Nanobody swaps against a bacterial protein-glutamate O-methyltransferase

A tyrosine on a surface strand marks this site on a bacterial protein-glutamate O-methyltransferase, between a largely hydrophobic helix and a cluster of charged side chains. Everything said here about structures and binding comes from computational prediction, not measurement.

The target sequence is: MFTKLYYDILTDLIYKNTGIVFDEKKKYFVENRVKEHMEELGISSLKEYIYRLKVDKNVLKDFISKITVNETYFYREYYHLKALARLVQTENFGYPVKVLSIPCSTGEEPYSIAIVLNEVLENPLKFEVVGVDIDRNALERAKEGIYGKRSVSKLPSEYLEKYFDETPDGRWRVKEILRRRVRFYEGNILDRLFMKGLGTFHYVFCKNLLIYFDDRARMQAINNLYDIMADGGYLFLGHAESVSRSSSLFEPVKIEGTILYRKAVEEEEDEW

The starting nanobody is: EVQLVESGGGLVQAGGSLRLSCVASGINIDDNAMAWYRQPPGNERDWVATIIFNFPLYADSVKGRFTVSRDNAKNTLYLQMNSLEPEDTATYYCWDFQFRIWGQGTLVTVSS

Structure prediction before any mutation:
């Protein structure tokens, strides 16, 4: 159990590094993650731990990883993948089809997208998938592309056989055909310069992130996403997320029974 | 040690051309995503061009005038800048997305 002083110091460090807001209702979650990390480091004093966070960038990044990591799995929210498959067949953005997954966590979403695109597009050179996350440790796992049974349990068995190799210890490694089409980069959605450098995307998956931002950070994130999307491109948000307050930037569109957000474009006025 | 070193900057008249080089050491750039950024005097650093999946991407302000490319044998990223305008005056920086490192920059001055 943390004192109010220590909790405020920790949540301030989280906010300064991520933009994510933690209130008193999440104190137990933060306490548990800090206790786990202290045990891993062999540190018994919270005062010593906080000192280490301030002076050692690797300890700080591991702390951020512990706070931001969430479980995910292949083919999570399958209705979005169905919508992507339909859109890729009906939209004329040209090739390669470019997709961003942010946050990408341990990589299940980017690889799920790659499976869908490889199945729908007859040539794997016709698509590119970029995964971005602030969590360095999750990205290391995503680049390795090795997953346990729980993570792949929702995949159709035919895709598990087609796109994965079973490892000796009973896990599953994504095959090179997909790994070559997916790239993973450490970055913060709030870092405008970083985001612009990724280029332009036709489809953006930004799920289970915006809900953790305050209004200012959320608007900055939304603006950064808008700026990197192609005209008429599509934004995929998590179940409880919406950009309806940004209606001048995005138009809601119903595809495959779900709401997506299409980048609004300015229409030129007709001249007489 | 991983290092990026830019070169090729200098003074040039408007309408002229320059070719910038970014030599990488301690890493192999073959499939890395890499970018050029620039910082005009008294302004924020801004994006210019990226090569990712071996495809070039460009900021609108430089499309058609600048070309990003790389030579894997020389482990070097290039920026060919044509039809230069005074607004292109800036320090140009090389960036590697994998290693998250900057070069020291090279100054380009375009006079009218």
């Amino acid at each position: 159990m943390f004192t109010k002083l220590y909790y405020d110091i920790l949540t301030d460090l989280i906010y300064k590094n991520t933009g994510i807001v933690f209130d008193e209702k999440k104190k137990y979650f933060v306490e548990n993650r800090v206790k786990e990390h202290m045990e891993e480091l062999g540190i018994s004093s919270l005062k010593e731990y906080i000192y280490r966070l301030k002076v050692d960038k690797n300890v700080l990044k591991d702390f951020i990883s512990k706070i931001t990591v969430n479980e995910t799995y292949f083919y999570r929210e399958y209705y979005h993948l169905k919508a992507l498959a339909r859109l890729v067949q009906t939209e004329n953005f040209g090739y390669p089809v470019k997709v961003l997954s942010i946050p990408c966590s341990t990589g299940e979403e980017p690889y799920s997208i790659a499976i869908v695109l490889n199945e729908v597009l007859e040539n794997p050179l016709k698509f590119e998938v970029v995964g971005v996350d602030i969590d360095r440790n999750a990205l290391e796992r995503a680049k390795e592309g090795i997953y346990g049974k729980r993570s792949v349990s929702k995949l159709p068995s035919e895709y598990l056989e087609k796109y994965f190799d079973e490892t000796p210890d009973g896990r599953w490694r994504v095959k090179e055909i997909l790994r070559r089409r997916v790239r993973f980069y450490e970055g913060n959605i709030l870092d405008r310069l970083f985001m612009k450098g990724l280029g332009t995307f036709h489809y953006v998956f930004c799920k289970n992130l915006l809900i953790y931002f305050d209004d200012r950070a959320r608007m900055q994130a939304i603006n950064n996403l808008y700026d990197i999307m192609a005209d008429g491109g599509y934004l995929f948000l998590g179940h409880a997320e919406s950009v309806s307050r940004s209606s001048s930037l995005f138009e809601p569109v119903k595809i495959e029974g779900t709401i997506l957000y299409r980048k609004a474009v300015e229409e030129e006025e007709d001249e007489w | 040690e991983v290092q990026l070193v830019e070169s090729g900057g200098g003074l040039v008249q408007a309408g002229g051309s320059l070719r910038l080089s970014c030599v990488a050491s301690g890493i192999n750039i073959d499939d890395n995503a890499m970018a050029w950024y620039r910082q005009p005097p008294g302004n924020e650093r801004d994006w210019v061009a990226t090569i990712i999946f071996n495809f070039p991407l460009y900021a609108d302000s430089v499309k058609g005038r600048f070309t990003v490319s790389r030579d894997n044998a020389k482990n070097t990223l290039y920026l060919q800048m044509n039809s230069l305008e005074p607004e292109d005056t800036a320090t140009y920086y090389c960036w590697d997305f994998q290693f998250r490192i900057w070069g020291q920059g090279t100054l380009v001055t375009v006079s009218s």

Numbering runs sequentially along each chain, without an antibody scheme. The tyrosine is target Y185, and at the start the binder touches it with A33 in CDR1, I52 in CDR2 and F97 in CDR3. Binder framework residues cover target L193, K196 and G197 on the helix. Each variant is made from the best design so far, called the reference, and compared with it.

1. What does R100->H do in CDR3? It makes a better predicted binder and is kept. Histidine, like arginine, rests against target E186 and hydrogen bonds to its backbone. The salt bridge to E186 goes, but so does a positive charge close to target K61, and relief of that repulsion may outweigh the loss.

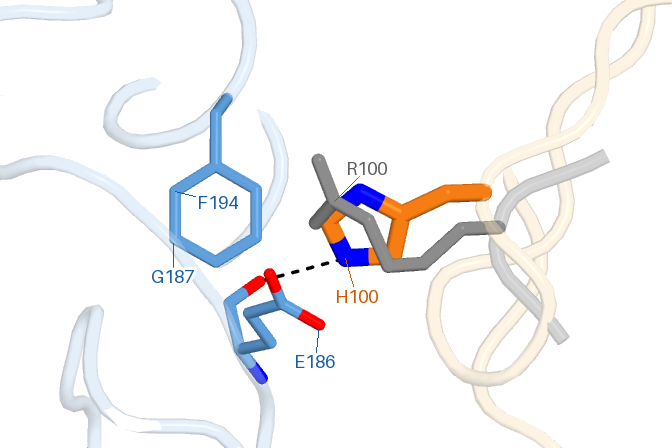
R100->H is shown with the old side chain in gray, the new one in orange, and target E186, G187 and F194 in blue. Each close-up shows one of several predicted models, with close polar atoms joined by dashes; some don't hold up in repeat predictions, and the text doesn't count them.

2. How does F53->L fare in CDR2? It scores below the reference. Phenylalanine lies across target E128, R181, V182 and R183, whereas leucine keeps only R183. Binder I52 also leaves target Y185, and binder F55 leaves target P96. The loosening spreads along the loop, though it is unclear which loss, if any, is responsible.

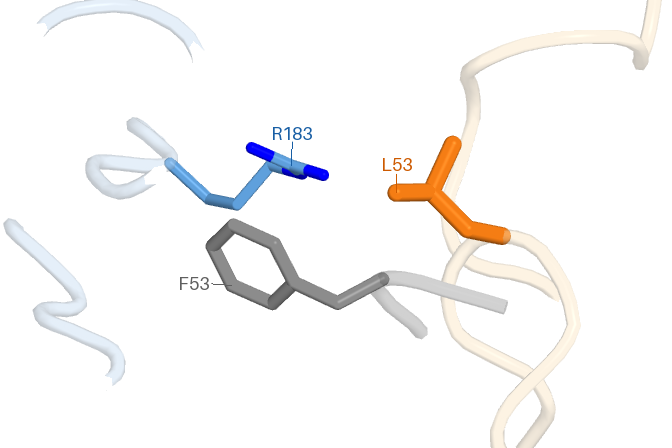
F53->L is shown beside target R183, with the old binder laid onto the new pose.

3. What follows from N54->S in CDR2? Predicted affinity is about unchanged, and the reference stays. Neither small polar side chain touches the target consistently, so there is probably little to gain or lose in this setting.

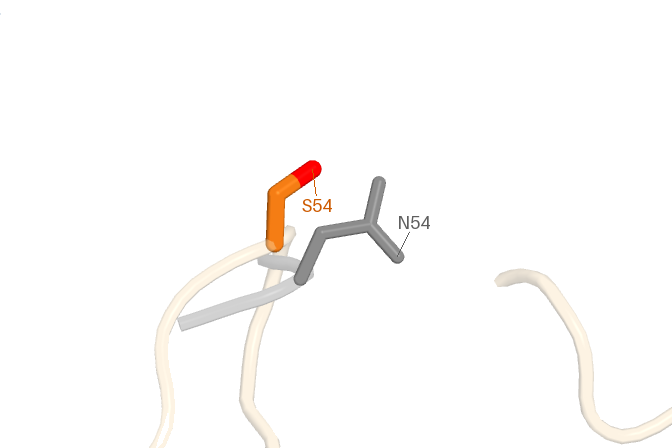
N54->S is shown with no target residue near enough to draw.

4. What happens with A33->G in CDR1? Predicted affinity increases, and this variant becomes the reference. Alanine's packing against target Y185 gives way to a hydrogen bond from the glycine backbone. The backbone of binder D31 now bonds to target R183, binder I52 also reaches R183, and binder L57 meets target G199. Removing the methyl group plausibly lets the loop settle closer to the strand.

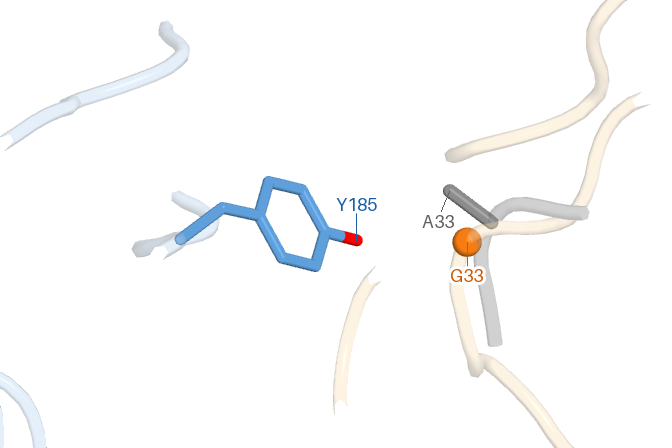
A33->G is shown beside target Y185.

5. How does I52->F compare in CDR2? It is a far poorer predicted binder. Isoleucine sits against target R183 and Y185, while the ring contacts Y185 and L198. Binder D31 loses its backbone bond to R183, and binder F53 comes away from target E128 and R181. The extra bulk may push these neighbors out of place.

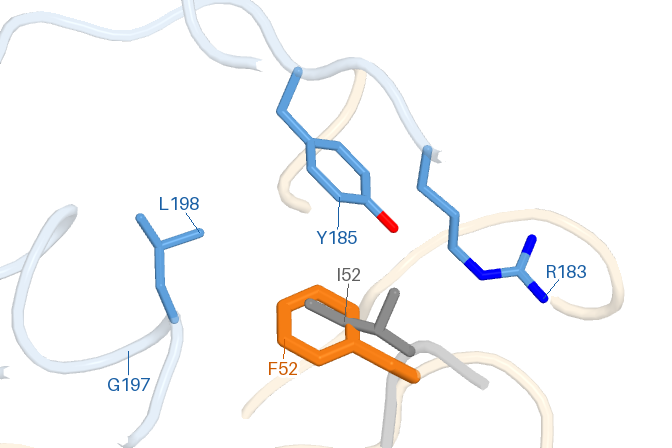
I52->F is shown among target R183, Y185, G197 and L198.

6. What comes of L57->S in CDR2? The variant scores above the reference and replaces it. Leucine leans on target K98 and G199, whereas serine hydrogen bonds to K98. Binder I52 meanwhile shifts from target Y185 to E128. A small hydroxyl is probably a better partner for this lysine than a hydrocarbon is.

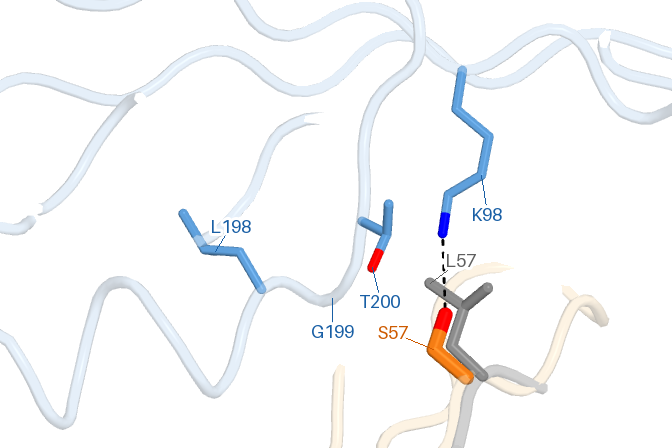
L57->S is shown with target K98, L198, G199 and T200.

7. What is the effect of F53->P? It scores about level with the reference and is not adopted. Proline only grazes target E128 and R183, giving up the ring's broad contact, while binder I52 regains target Y185. Contact area at position 53 therefore seems a poor guide to the outcome.

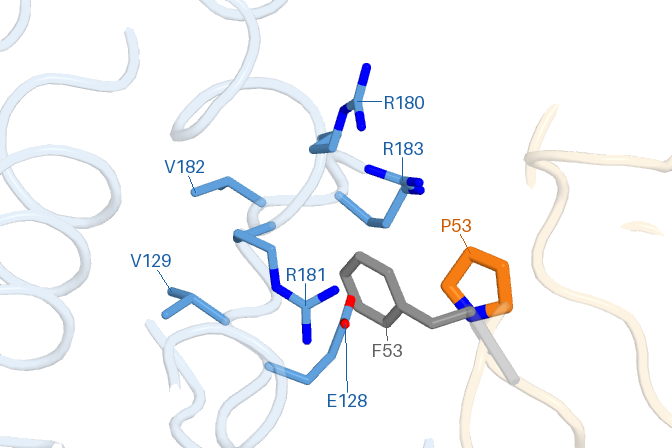
F53->P is shown near target E128, V129 and R180 through R183.

8. What do I52->V, F53->Q, F97->L and H100->N do together? Predicted affinity decreases, and none is kept. In CDR2, valine still touches target E128, while glutamine keeps R183 and bonds to the backbone of target R180. In CDR3, leucine holds target Y185 and L198 but loses F194 and G197, and asparagine lets go of target E186. New contacts elsewhere, including a bond from binder Y37 to the G197 backbone, do not compensate. The CDR3 losses are a plausible cause, but no swap is isolated.

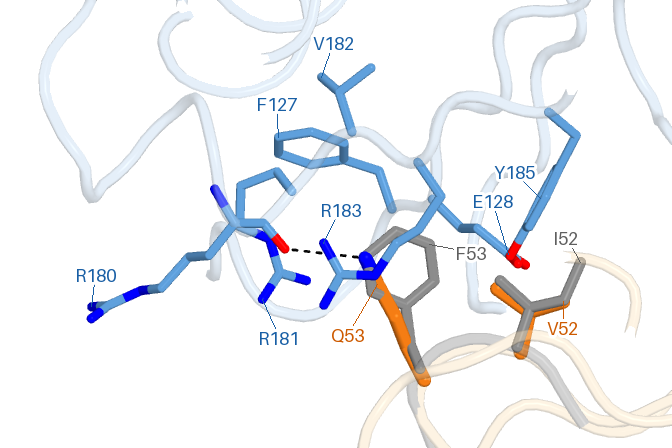
F53->Q and I52->V are shown with target E128, R180, R183 and Y185.

9. What about combining F53->R, F55->Y, F97->W and H100->K? This variant scores far below the reference. The old residues touch the target around R183, P96, Y185 and E186, respectively. The variant cannot be placed reliably on the target, so there are no new contacts to compare and no single swap to blame.

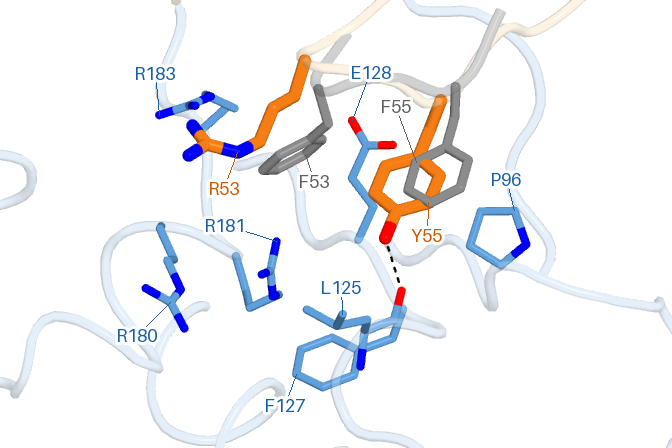
F53->R and F55->Y are shown with target P96, E128, R181 and R183.

10. How does F97->Y fare in CDR3? Predicted affinity decreases sharply. Tyrosine touches the same target residues as phenylalanine, Y185, F194, G197 and L198, and adds hydrogen bonds to the backbone of F194 and G197. These contacts alone do not explain the drop. One possibility is that stripping water from a hydroxyl in this hydrophobic pocket costs more than the bonds repay.

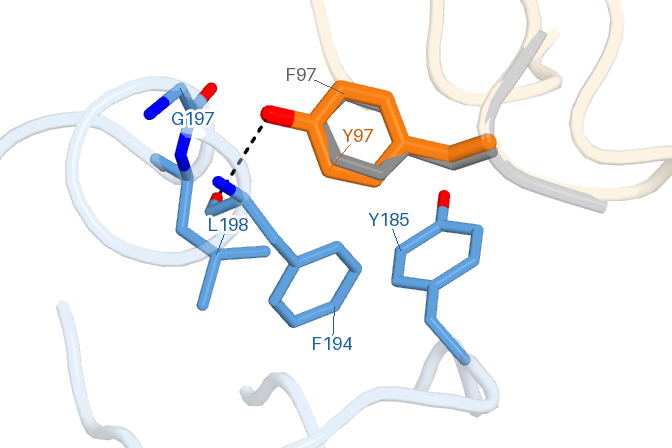
F97->Y is shown among target Y185, F194, G197 and L198.

11. What does F97->E do? It gives a far poorer predicted binder, with no dependable position on the target. Glutamate removes the ring that lies against target Y185, F194, G197 and L198 and offers a charge instead, which is probably costly to bury there.

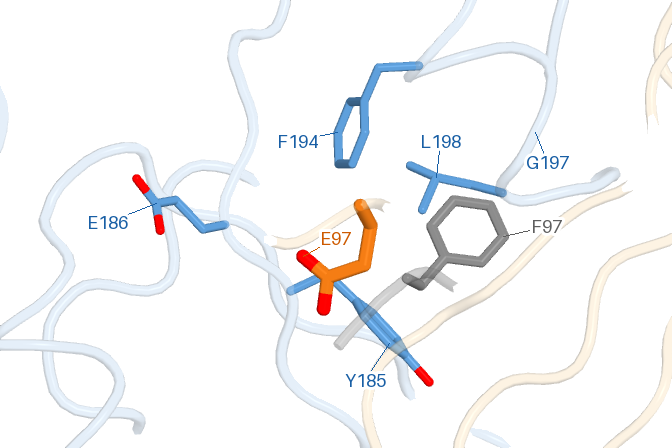
F97->E is shown with target Y185, E186, F194, G197 and L198.

12. Where does F53->Y leave the design? Predicted affinity stays about the same, so phenylalanine remains. Tyrosine only brushes target R180, R181 and R183, in place of firm contact with E128 and R181 through R183. As with proline, lighter contact here carries no clear penalty.

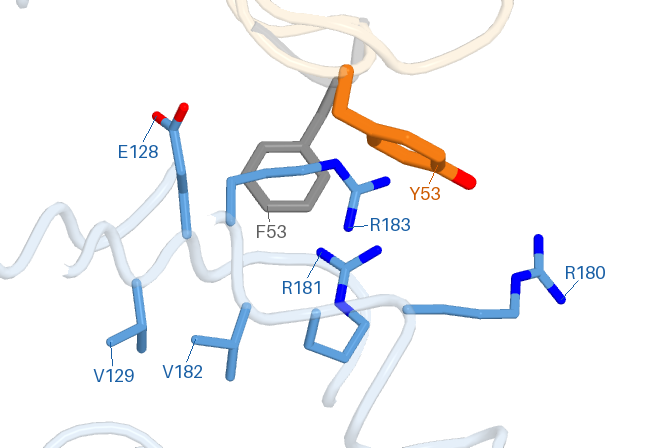
F53->Y is shown near target E128, V129 and R180 through R183.

13. What results from Q98->N in CDR3? The variant roughly ties with the reference and is set aside. Glutamine skims target K143 and Y185, and the shorter asparagine skims only Y185. Both amides appear peripheral to the interface.

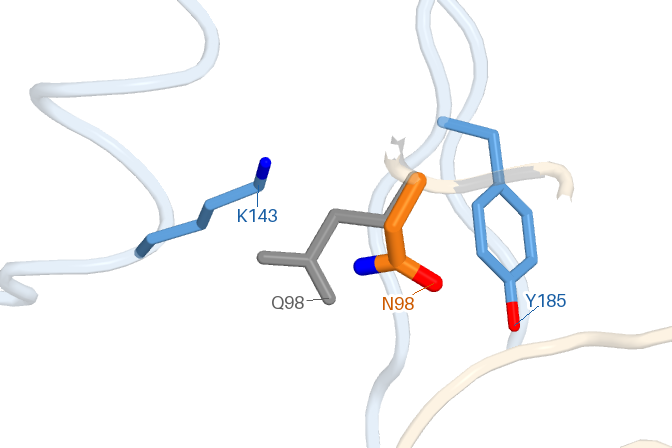
Q98->N is shown beside target K143 and Y185.

14. How do D31->V, F53->L, N54->S and F55->D fare together? They make a better predicted binder, which becomes the reference. In CDR1, valine preserves the backbone bond to target R183. In CDR2, leucine holds target E128, R181 and R183, losing only V182, and serine bonds to E128 through both backbone and side chain. Aspartate keeps phenylalanine's contact with target P96, adds a salt bridge to target K98, and bonds through its backbone to K98 and E128. Binder I52 moves from E128 onto target V130, Y185 and L198.

The new polar network may explain the gain, but no single swap can claim it. On an earlier reference, F53->L alone scores lower and N54->S alone is neutral, so their surroundings may matter.

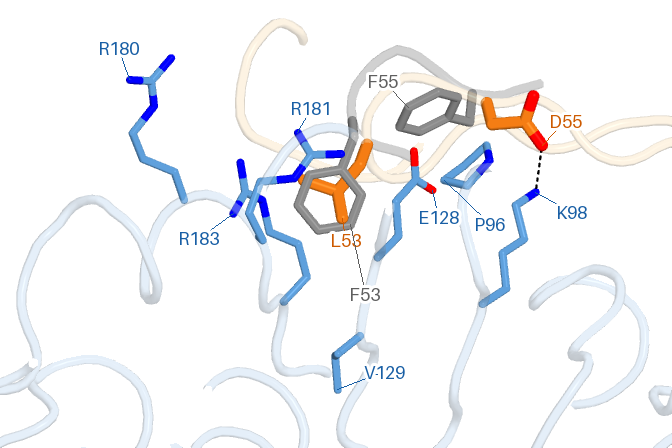
F53->L and F55->D are shown with target P96, K98, E128, R181 and R183.

15. What does S54->F do in CDR2? Predicted affinity holds about steady, and serine stays. Phenylalanine keeps the backbone bond to target E128 and trades the side-chain bond for contact with target R181, while binder I52 loses target Y185. These changes may cancel, or the backbone bond may matter more than the side chain.

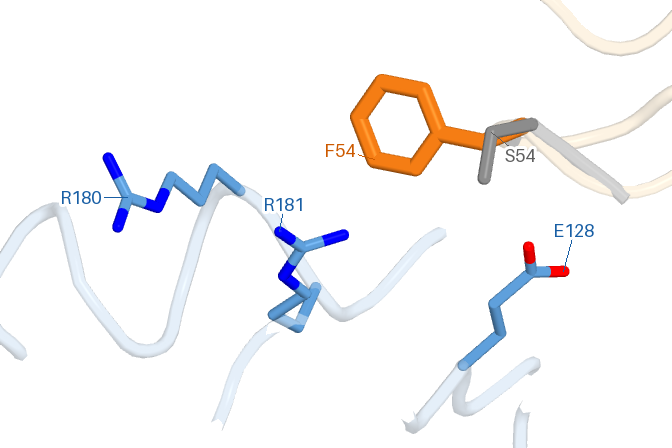
S54->F is shown beside target E128, R180 and R181.

The best design overall is variant 14, a far better predicted binder than the start, with a confidently modelled interface. It carries D31->V, A33->G, F53->L, N54->S, F55->D, L57->S and R100->H.

Its sequence is: EVQLVESGGGLVQAGGSLRLSCVASGINIDVNGMAWYRQPPGNERDWVATIILSDPSYADSVKGRFTVSRDNAKNTLYLQMNSLEPEDTATYYCWDFQFHIWGQGTLVTVSS

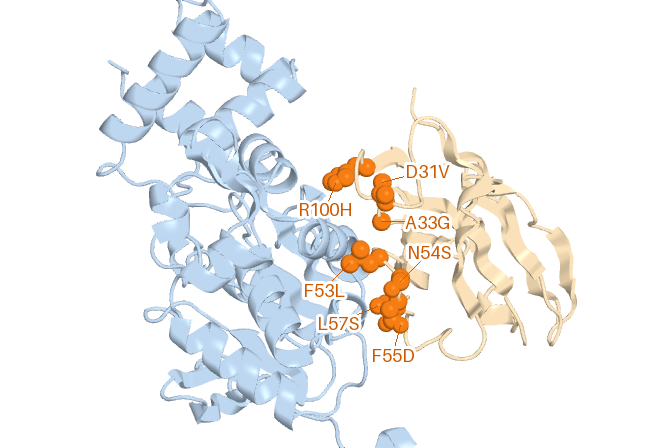
The whole final complex is shown with the target in pale blue, the binder in pale orange, and side chains that differ from the start as orange spheres.

What does this target want from a binder? The predictions favor a close hydrophobic fit around target Y185: phenylalanine at binder position 97, isoleucine over a bulky ring at 52, and glycine at 33, whose backbone bonds to the tyrosine. Binder Y37, R45, D46, W47, T50 and W102 cover the target helix from L193 to G197, although no variant tests them.

Along the charged edge, the predictions favor polar partners for target K98 and E128: serine at binder position 57 and, as part of a combined change, S54 and D55. At binder position 100, they prefer histidine to arginine, keeping the bond to the target E186 backbone without the like charge near target K61. Binder positions 53, 54 and 98 tolerate some variety, though leucine alone at 53 lowers predicted affinity. The clearest things to avoid are a hydroxyl or a negative charge at 97 and phenylalanine at 52.